# Nanobody edits against a Sphaerobacter response regulator receiver protein

The target was a response regulator receiver protein from Sphaerobacter.

Target sequence: MQYSHAMKDVAMQFVLLDPNPDSAAEVRYVLSEAGHDVALATTIDEACRAAVLTSPDAVLVSTTATQIDVRLLRDKLQQLNYTGPILRIEPGME

Starting nanobody, numbered sequentially along the chain: QVQLQESGGGLVQAGGSLRLSCAASGSISSNDAMGWYRQAPGKQREFVAISFGPLTLYAGSVKGRFTISRDNAKNTVYLQMNSLEPEDTAVYYCNVQTSTGEYWGQGTQVTVSA

Folding the sequences together gives this model.
Amino acid sequence: MQYSHAMKDVAMQFVLLDPNPDSAAEVRYVLSEAGHDVALATTIDEACRAAVLTSPDAVLVSTTATQIDVRLLRDKLQQLNYTGPILRIEPGME
Amino acid sequence: QVQLQESGGGLVQAGGSLRLSCAASGSISSNDAMGWYRQAPGKQREFVAISFGPLTLYAGSVKGRFTISRDNAKNTVYLQMNSLEPEDTAVYYCNVQTSTGEYWGQGTQVTVSA
């Protein structure tokens, strides 16, 4: 006998700011396997444009880029009415 | 303004368990992200786990051994650490990310002896 049950998980939308394509692909894979959508960005300006287009629940910043100015990113996102968190993440997560 | 206080660190033998707690004071929403990072001597601070709404993420090195959980009524996040290894030795930091800022605790030492 098979059961059908409603999925209670809510798919979330993320913007991932990671200039490194290999690490970005790893993070997107993990999140997509968990049922979430990820828009990729390599610069602060790209991340801001993606945030406008997708209205993300969170903006993720990879630590591998080394010199992303998170304060500048936050200021620009606030100007765009983004109210979610900015999460620092490391490539290779699960 | 958010202030964070970690507790629960200590010395434990390999294979043992510890439970870390981080209590947040100030204005915290259930939509804020809470998580754990760690820093071993001479190394960069690294991600351990994060809880944000239905999202739970773990570093690959701790998945299956560590469990993050959250009590929104107490503004507290927990890290249950099982099957500890000497490589888990580090100062563990609580982190909260809000729309207005990023906040860190002062850290709690975890030492895992062989």

The structures and the effects on binding are all computed, not measured: each effect reflects how favourably a structure prediction model judged the interface.

## CDR2 and the Glu102 contact

The first mutant combined A59F in CDR2 with E102W in CDR3. In the baseline, here the starting nanobody, Ala59 only grazed the target's Met93, whereas Glu102 lay against the target's Arg88 and formed a salt bridge with it. Predicted binding was reduced, so neither edit was kept. The model placed neither aromatic residue reliably, and no new contacts can be read. Tryptophan carries no negative charge to pair with Arg88, which may explain part of the loss; the share due to A59F is unknown.

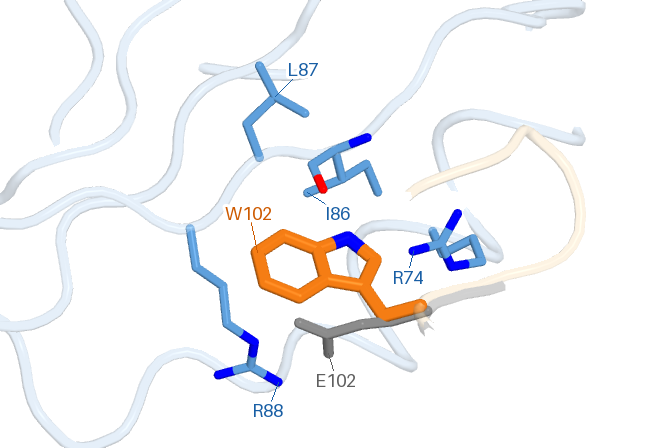
Close-up of E102W laid onto the earlier design's pose, near target residues Arg74, Ile86, Leu87 and Arg88, with the old side chain in gray, the new one in orange and the target in blue. The close-ups each come from a single predicted structure, whose polar contacts are dashed; the description keeps to bonds found in a majority of the models.

The second mutant carried a single edit, F52L, in CDR2. Phe52 packed against four target residues: Met12, Asp57, Ala58 and Pro85. With leucine in its place, predicted binding was reduced, and the baseline stood. The new side chain had no dependable position in the model. Leucine is also hydrophobic, but it is smaller and has no aromatic ring, so it probably covered this patch less well.

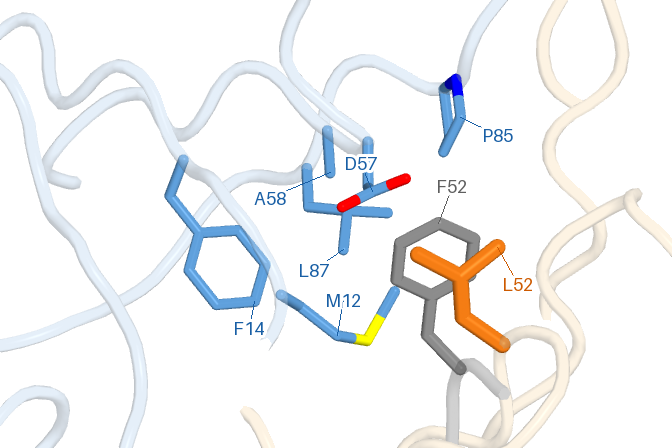
Close-up of F52L, with target residues Met12, Phe14, Asp57, Ala58, Pro85 and Leu87.

F52E was then paired with Y58I, also in CDR2. Phe52 made the contacts just described, while Tyr58 was held to the target's Glu94 by a hydrogen bond between the two backbones. Predicted binding was again reduced, and the baseline did not change. Neither new residue could be placed with confidence. A charged glutamate is a poor match for a largely hydrophobic patch that also contains the target's acidic Asp57, a likely reason for at least some of the loss. The effect of Y58I cannot be separated from it.

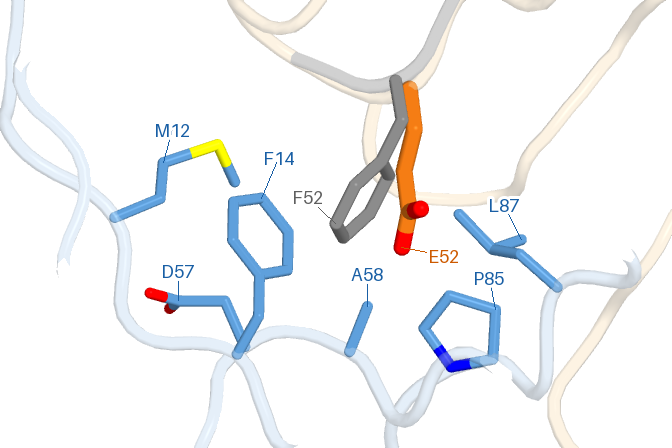
Close-up of F52E laid onto the earlier design's pose, with target residues Met12, Phe14, Asp57, Ala58, Pro85 and Leu87.

A33L in CDR1 was tested together with E102Q in CDR3. Ala33 packed on the target's Leu87, and Glu102 had its salt bridge with Arg88. Predicted binding was reduced, leaving the baseline in place. The model offered no firm position for either replacement. Glutamine is close to glutamate in size but neutral, so the missing charge may have contributed, as may the extra bulk of leucine at position 33.

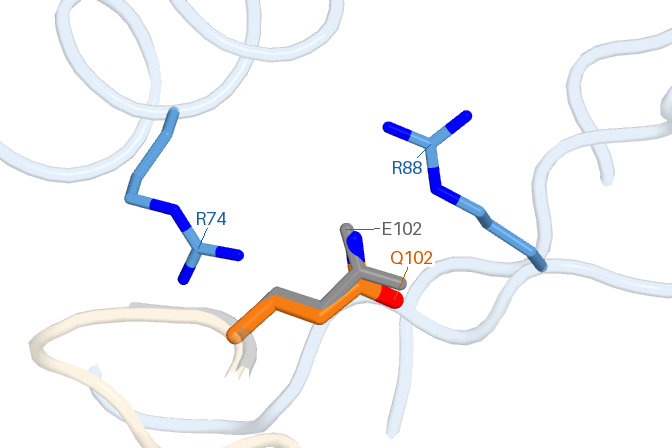
Close-up of E102Q laid onto the earlier design's pose, with target residues Arg74 and Arg88.

## The tip of CDR2 and its neighbours

P54S changed one residue at the tip of CDR2, where Pro54 packed on the target's Met12. Predicted binding was improved, and Ser54 became part of the baseline. Its side chain formed a hydrogen bond to the backbone of the target's Val10. As this was the only edit, the gain belongs to it, and the likely reason is that serine offered a polar group where proline could offer only hydrophobic contact.

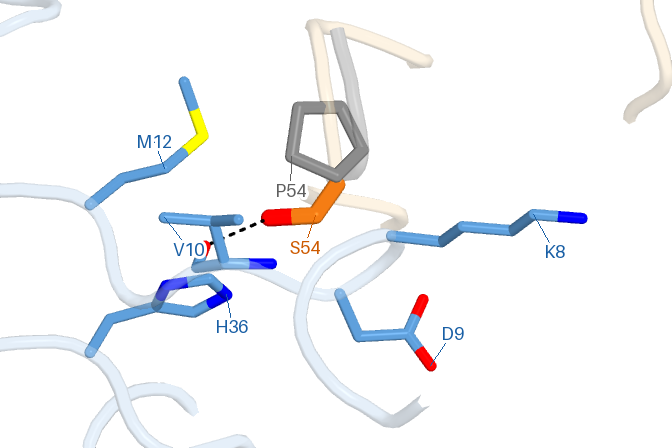
Close-up of P54S, with target residues Lys8, Asp9, Val10, Met12 and His36.

The following mutant joined L55V in CDR2 to Q97D in CDR3. In the new baseline, Leu55 packed on the target's Phe14 and Gln97 on its Pro85. Predicted binding was strongly reduced, and both edits were dropped. Neither valine nor aspartate had a trustworthy position. Valine is smaller than leucine and may have covered Phe14 less well, but the pair gives no way to divide the blame.

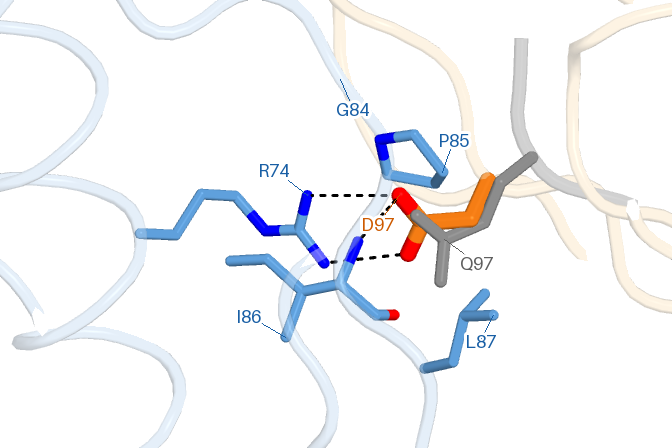
Close-up of Q97D, with target residues Arg74, Gly84, Pro85, Ile86 and Leu87.

F52W and E102Y were introduced together. Phe52 now packed on the target's Phe14 as well as on Met12, Asp57, Ala58 and Pro85, and Glu102 still paired with Arg88. Predicted binding was strongly reduced, and the baseline was retained. The model settled on no clear placement for either residue. Tyrosine cannot replace the negative charge of glutamate, and tryptophan may have been too large for the space Phe52 occupied. Either could have contributed.

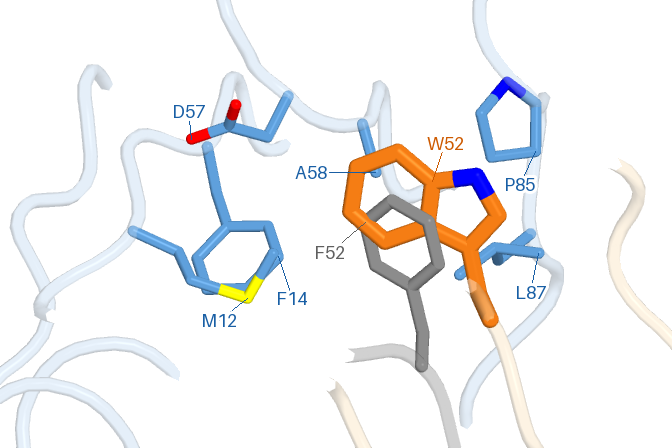
Close-up of F52W, with target residues Met12, Phe14, Asp57, Ala58, Pro85 and Leu87.

Two CDR2 edits, F52Y and L55P, formed the next mutant. They replaced the same broad Phe52 contact and the packing of Leu55 on Phe14. The result was a strong reduction in predicted binding, with no change to the baseline. Again, the modelled positions were too uncertain to interpret. Tyrosine brings a polar hydroxyl to a mostly hydrophobic patch, and proline has a smaller side chain than leucine, so both changes are plausible causes.

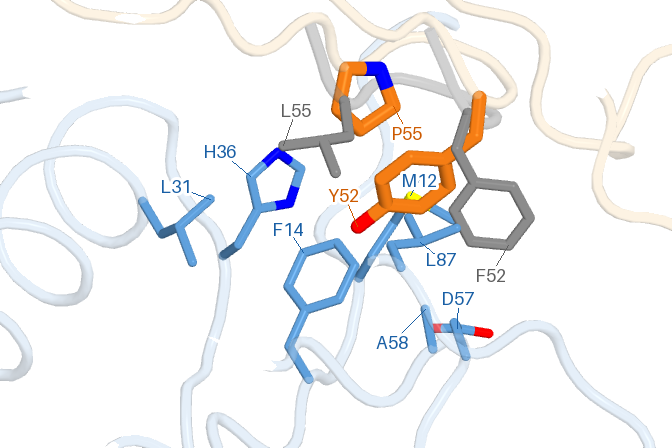
Close-up of F52Y and L55P laid onto the earlier design's pose, with target residues Met12, Phe14, Leu31, His36, Asp57, Ala58 and Leu87.

S54G was combined with E102Q. At that point Ser54 held the backbone of Val10 through its side chain, and Glu102 held Arg88 through its charge. Predicted binding was strongly reduced, and the baseline kept both original residues. No reliable pose emerged for the replacements. Glycine has no side chain with which to make the Val10 bond, and glutamine has no charge for Arg88, so the mutant probably lost two polar contacts at once.

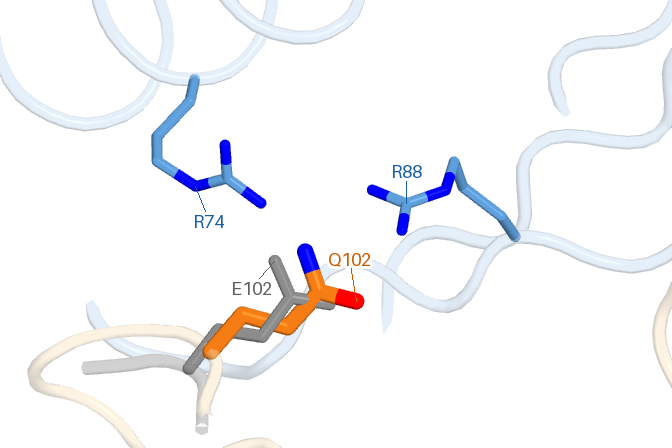
Close-up of E102Q laid onto the earlier design's pose, with target residues Arg74 and Arg88.

## The middle of CDR3

S99G was made alone. Ser99 did little more than graze the target's Thr83. Predicted binding was reduced, and serine remained in the baseline. Yet the model showed the backbone of Gly99 bonded to the target's Gln78, and the binder's Lys63 packed on and paired with the target's Glu94. The one listed loss was the packing of the binder's Phe47 on the target's Ile89. These contacts do not explain the poorer result.

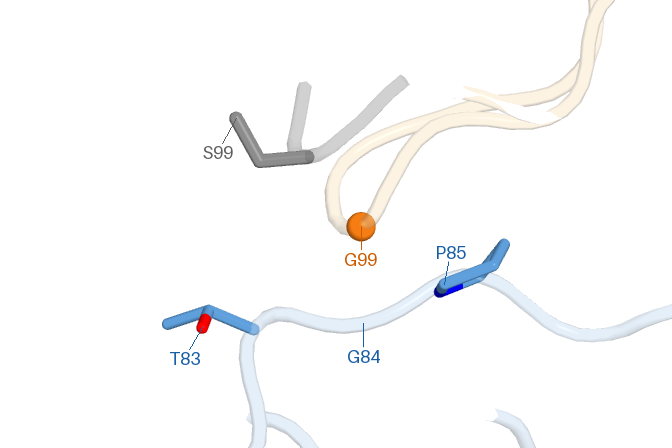
Close-up of S99G, with the old binder laid onto the new pose and target residues Thr83, Gly84 and Pro85.

The same S99G edit was then accompanied by Q97D. Gln97 packed on Pro85, and Ser99 still touched Thr83 only lightly. Predicted binding was improved, and both edits entered the baseline. Asp97 formed a salt bridge with the target's Arg74, packed on Pro85 and Ile86, and bonded through its side chain to the backbone of Ile86. The backbone of Gly99 reached Arg74 and Gln78, and Lys63 packed on Glu94. Because S99G alone had reduced predicted binding, Asp97 appears to have been favourable beside Gly99, probably through its charge. Q97D was not tested alone.

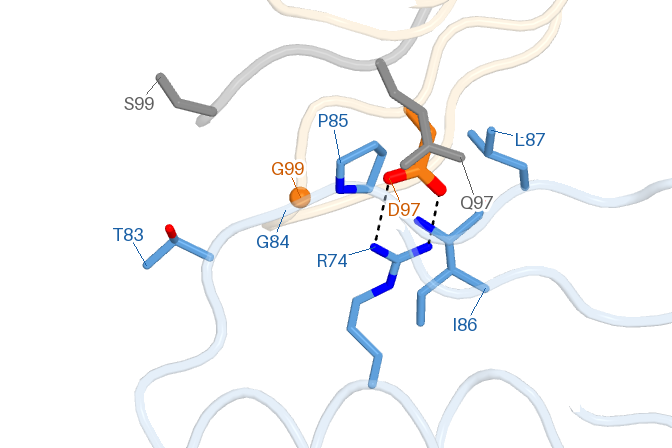
Close-up of Q97D and S99G, with target residues Arg74, Thr83, Gly84, Pro85, Ile86 and Leu87.

## Positions 55 and 57 of CDR2

L55F and L57P were made together. Leu55 packed on Phe14, while Leu57 packed on the target's Leu31 and Met93. Predicted binding was improved, and both edits were carried forward. Phe55 now packed on Met12, Phe14, Leu31 and Leu87, whereas Pro57 only brushed Met93 and Glu94. The backbone of Thr100 gained a bond to Gln78, but Ser54 lost its bond to Val10. The larger aromatic side chain at position 55 is a likely source of the gain, although the effect of L57P was not isolated.

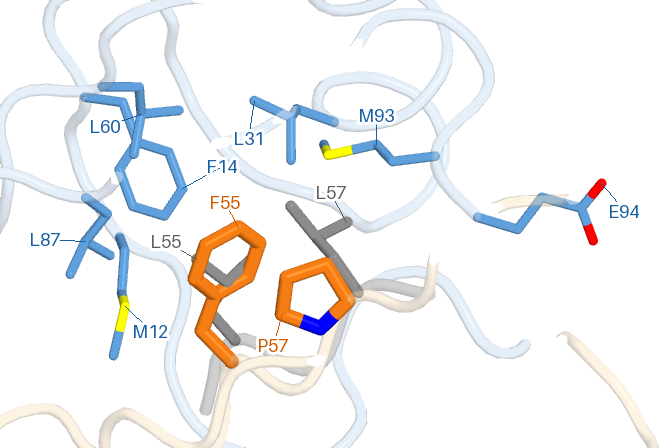
Close-up of L55F and L57P, with target residues Met12, Phe14, Leu31, Leu60, Leu87, Met93 and Glu94.

## CDR3 beside Arg74 and Arg88

G99Y was paired with E102D. In the updated baseline, the backbone of Gly99 bonded to Arg74 and Gln78, and Glu102 kept its salt bridge with Arg88. Predicted binding was reduced, so the baseline was unchanged. Asp102 preserved the salt bridge, as its charge would allow. Tyr99 kept the backbone bond to Gln78 and packed on Thr83; the backbone of Thr98 took up a bond to Arg74, while that of Thr100 lost its bond to Gln78. Contacts were largely exchanged, and they do not settle the cause.

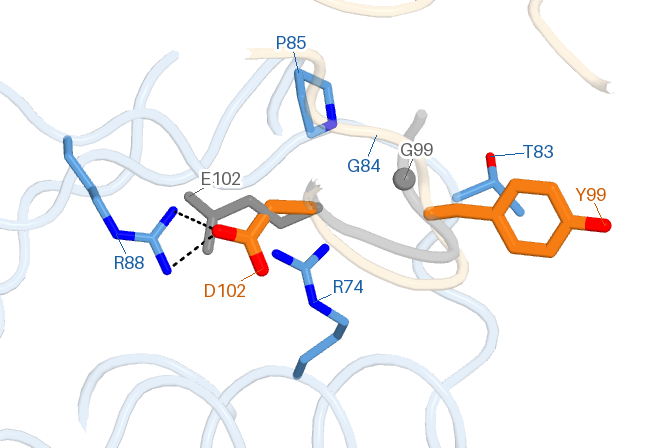
Close-up of G99Y and E102D, with target residues Arg74, Thr83, Gly84, Pro85 and Arg88.

## CDR2 and CDR3 across the hydrophobic patch

F55W and Y58K were tested as a pair. Phe55 packed on Met12, Phe14, Leu31 and Leu87, and Tyr58 retained its backbone-to-backbone bond with Glu94. Predicted binding was essentially unchanged, and the baseline was not replaced. Trp55 kept all four contacts and added the target's Leu60, Lys58 kept the backbone bond, and Ala33 packed on Leu87. Tryptophan, like phenylalanine, is large and aromatic, which may be why it was tolerated.

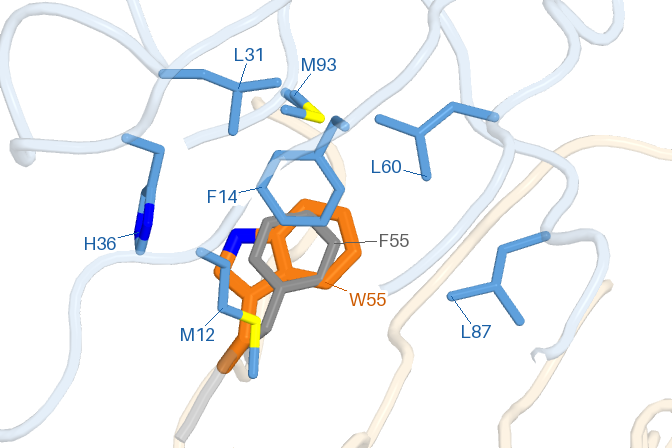
Close-up of F55W, with target residues Met12, Phe14, Leu31, His36, Leu60, Leu87 and Met93.

F52Y returned, this time with D97M. Phe52 packed on Met12, Asp57, Ala58, Pro85 and Leu87; Asp97 held Arg74 and the backbone of Ile86. Predicted binding was strongly reduced, and neither edit was adopted. Tyr52 kept most of the packing and gained a side-chain bond to the backbone of Asp57, but no longer packed on Leu87. Met97 packed only on Leu87. Bonds from the backbones of Gly99 to Arg74 and Thr100 to Gln78 also disappeared. Methionine has no charge to pair with Arg74, a probable part of the loss.

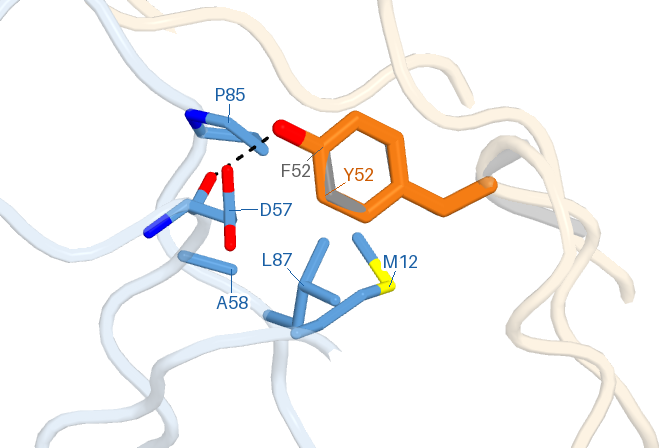
Close-up of F52Y, with target residues Met12, Asp57, Ala58, Pro85 and Leu87.

G99F and E102Q changed CDR3 at two points, replacing the glycine whose backbone bonded to Arg74 and Gln78 and the glutamate paired with Arg88. Predicted binding was strongly reduced, and the baseline stayed put. Phe99 kept the backbone bond to Gln78 and packed on Thr83, but Gln102 merely skimmed Arg74 and Arg88. Ser54 regained its bond to Val10, and the backbone of Thr98 bonded to Arg74. Against this, Tyr37 no longer packed on Arg88, Phe47 on Ile89 or Phe55 on Met12. Loss of the charge at position 102 probably contributed.

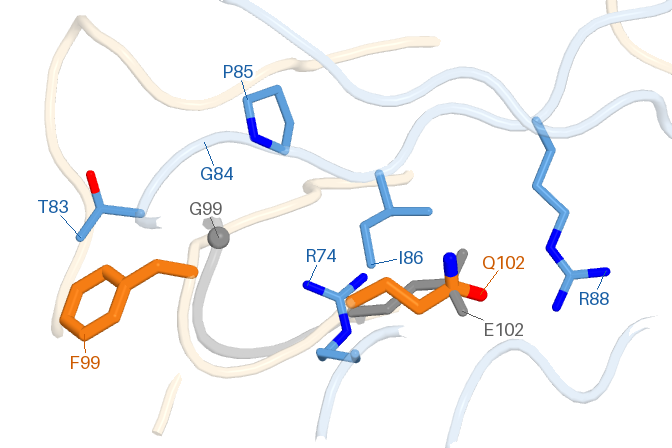
Close-up of G99F and E102Q, with target residues Arg74, Thr83, Gly84, Pro85, Ile86 and Arg88.

A33L was combined with F55T. Ala33 packed on Pro85 in this baseline, and Phe55 covered Met12, Phe14, Leu31 and Leu87. Predicted binding was strongly reduced, and both original residues were kept. The model gave neither replacement a clear position. Threonine is smaller and more polar than phenylalanine, so it was probably a poor substitute on this hydrophobic surface; the part played by A33L remains open.

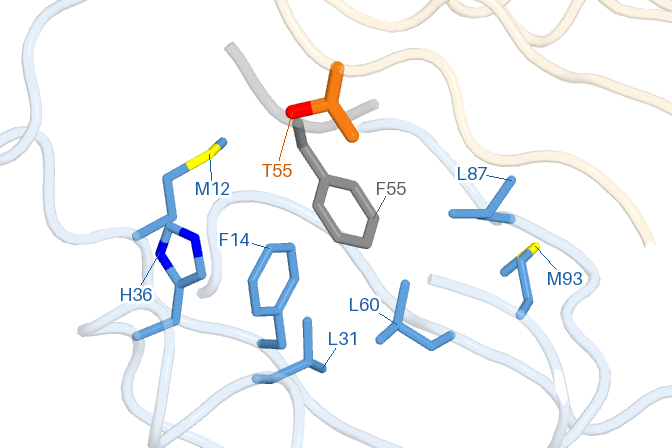
Close-up of F55T, with target residues Met12, Phe14, Leu31, His36, Leu60, Leu87 and Met93.

## The overall best design

The best design was the mutant that added L55F and L57P to the earlier P54S, Q97D and S99G. Its predicted binding was strongly improved over the starting nanobody, and its modelled interface was confident.

Best nanobody sequence: QVQLQESGGGLVQAGGSLRLSCAASGSISSNDAMGWYRQAPGKQREFVAISFGSFTPYAGSVKGRFTISRDNAKNTVYLQMNSLEPEDTAVYYCNVDTGTGEYWGQGTQVTVSA

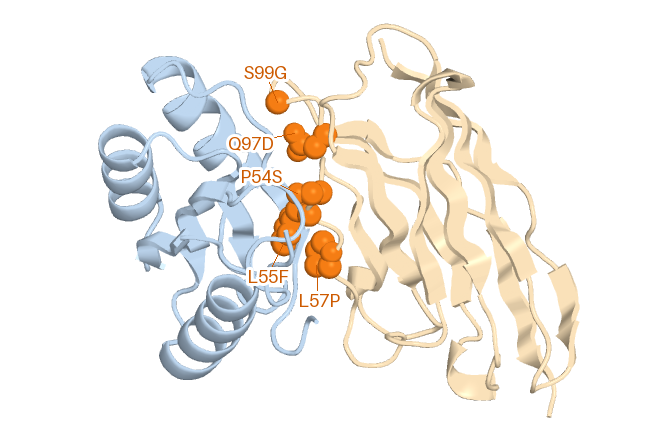
The whole final complex, with the target in pale blue, the binder in pale orange and the side chains that differ from the start as orange spheres.

## What this target wants from a binder

The predictions favor a hydrophobic, aromatic centre in CDR2. Phenylalanine at position 52 suited the patch around Met12, Ala58, Pro85 and Leu87: leucine alone reduced predicted binding, and glutamate, tryptophan and tyrosine did so in combination with other edits. Position 55 favored a large aromatic residue facing Met12, Phe14, Leu31 and Leu87. Phenylalanine came with a gain and tryptophan held level, while mutants with valine, proline or threonine there fared much worse, though always with a second edit.

Around this centre, the predictions favor acidic residues facing the target's arginines. Asp97 paired with Arg74 and helped beside Gly99. Glu102 paired with Arg88, and every mutant that replaced it did worse, including the one with aspartate, which kept the salt bridge; none tested the position alone. Glycine at position 99 was favorable only alongside Asp97, and larger residues there appeared only in poorer pairs.

At position 54, a small polar serine was better than proline, although its bond to Val10 was absent from the best design. Position 58 contacted Glu94 through its backbone, and lysine was tolerated there alongside Trp55. Leucine at position 33 appeared only in poorer mutants, so added bulk there is a doubtful choice. The clearest things to avoid are shrinking the aromatic residue at position 52 and, with less certainty, placing small side chains at position 55 or neutral ones opposite Arg74 and Arg88.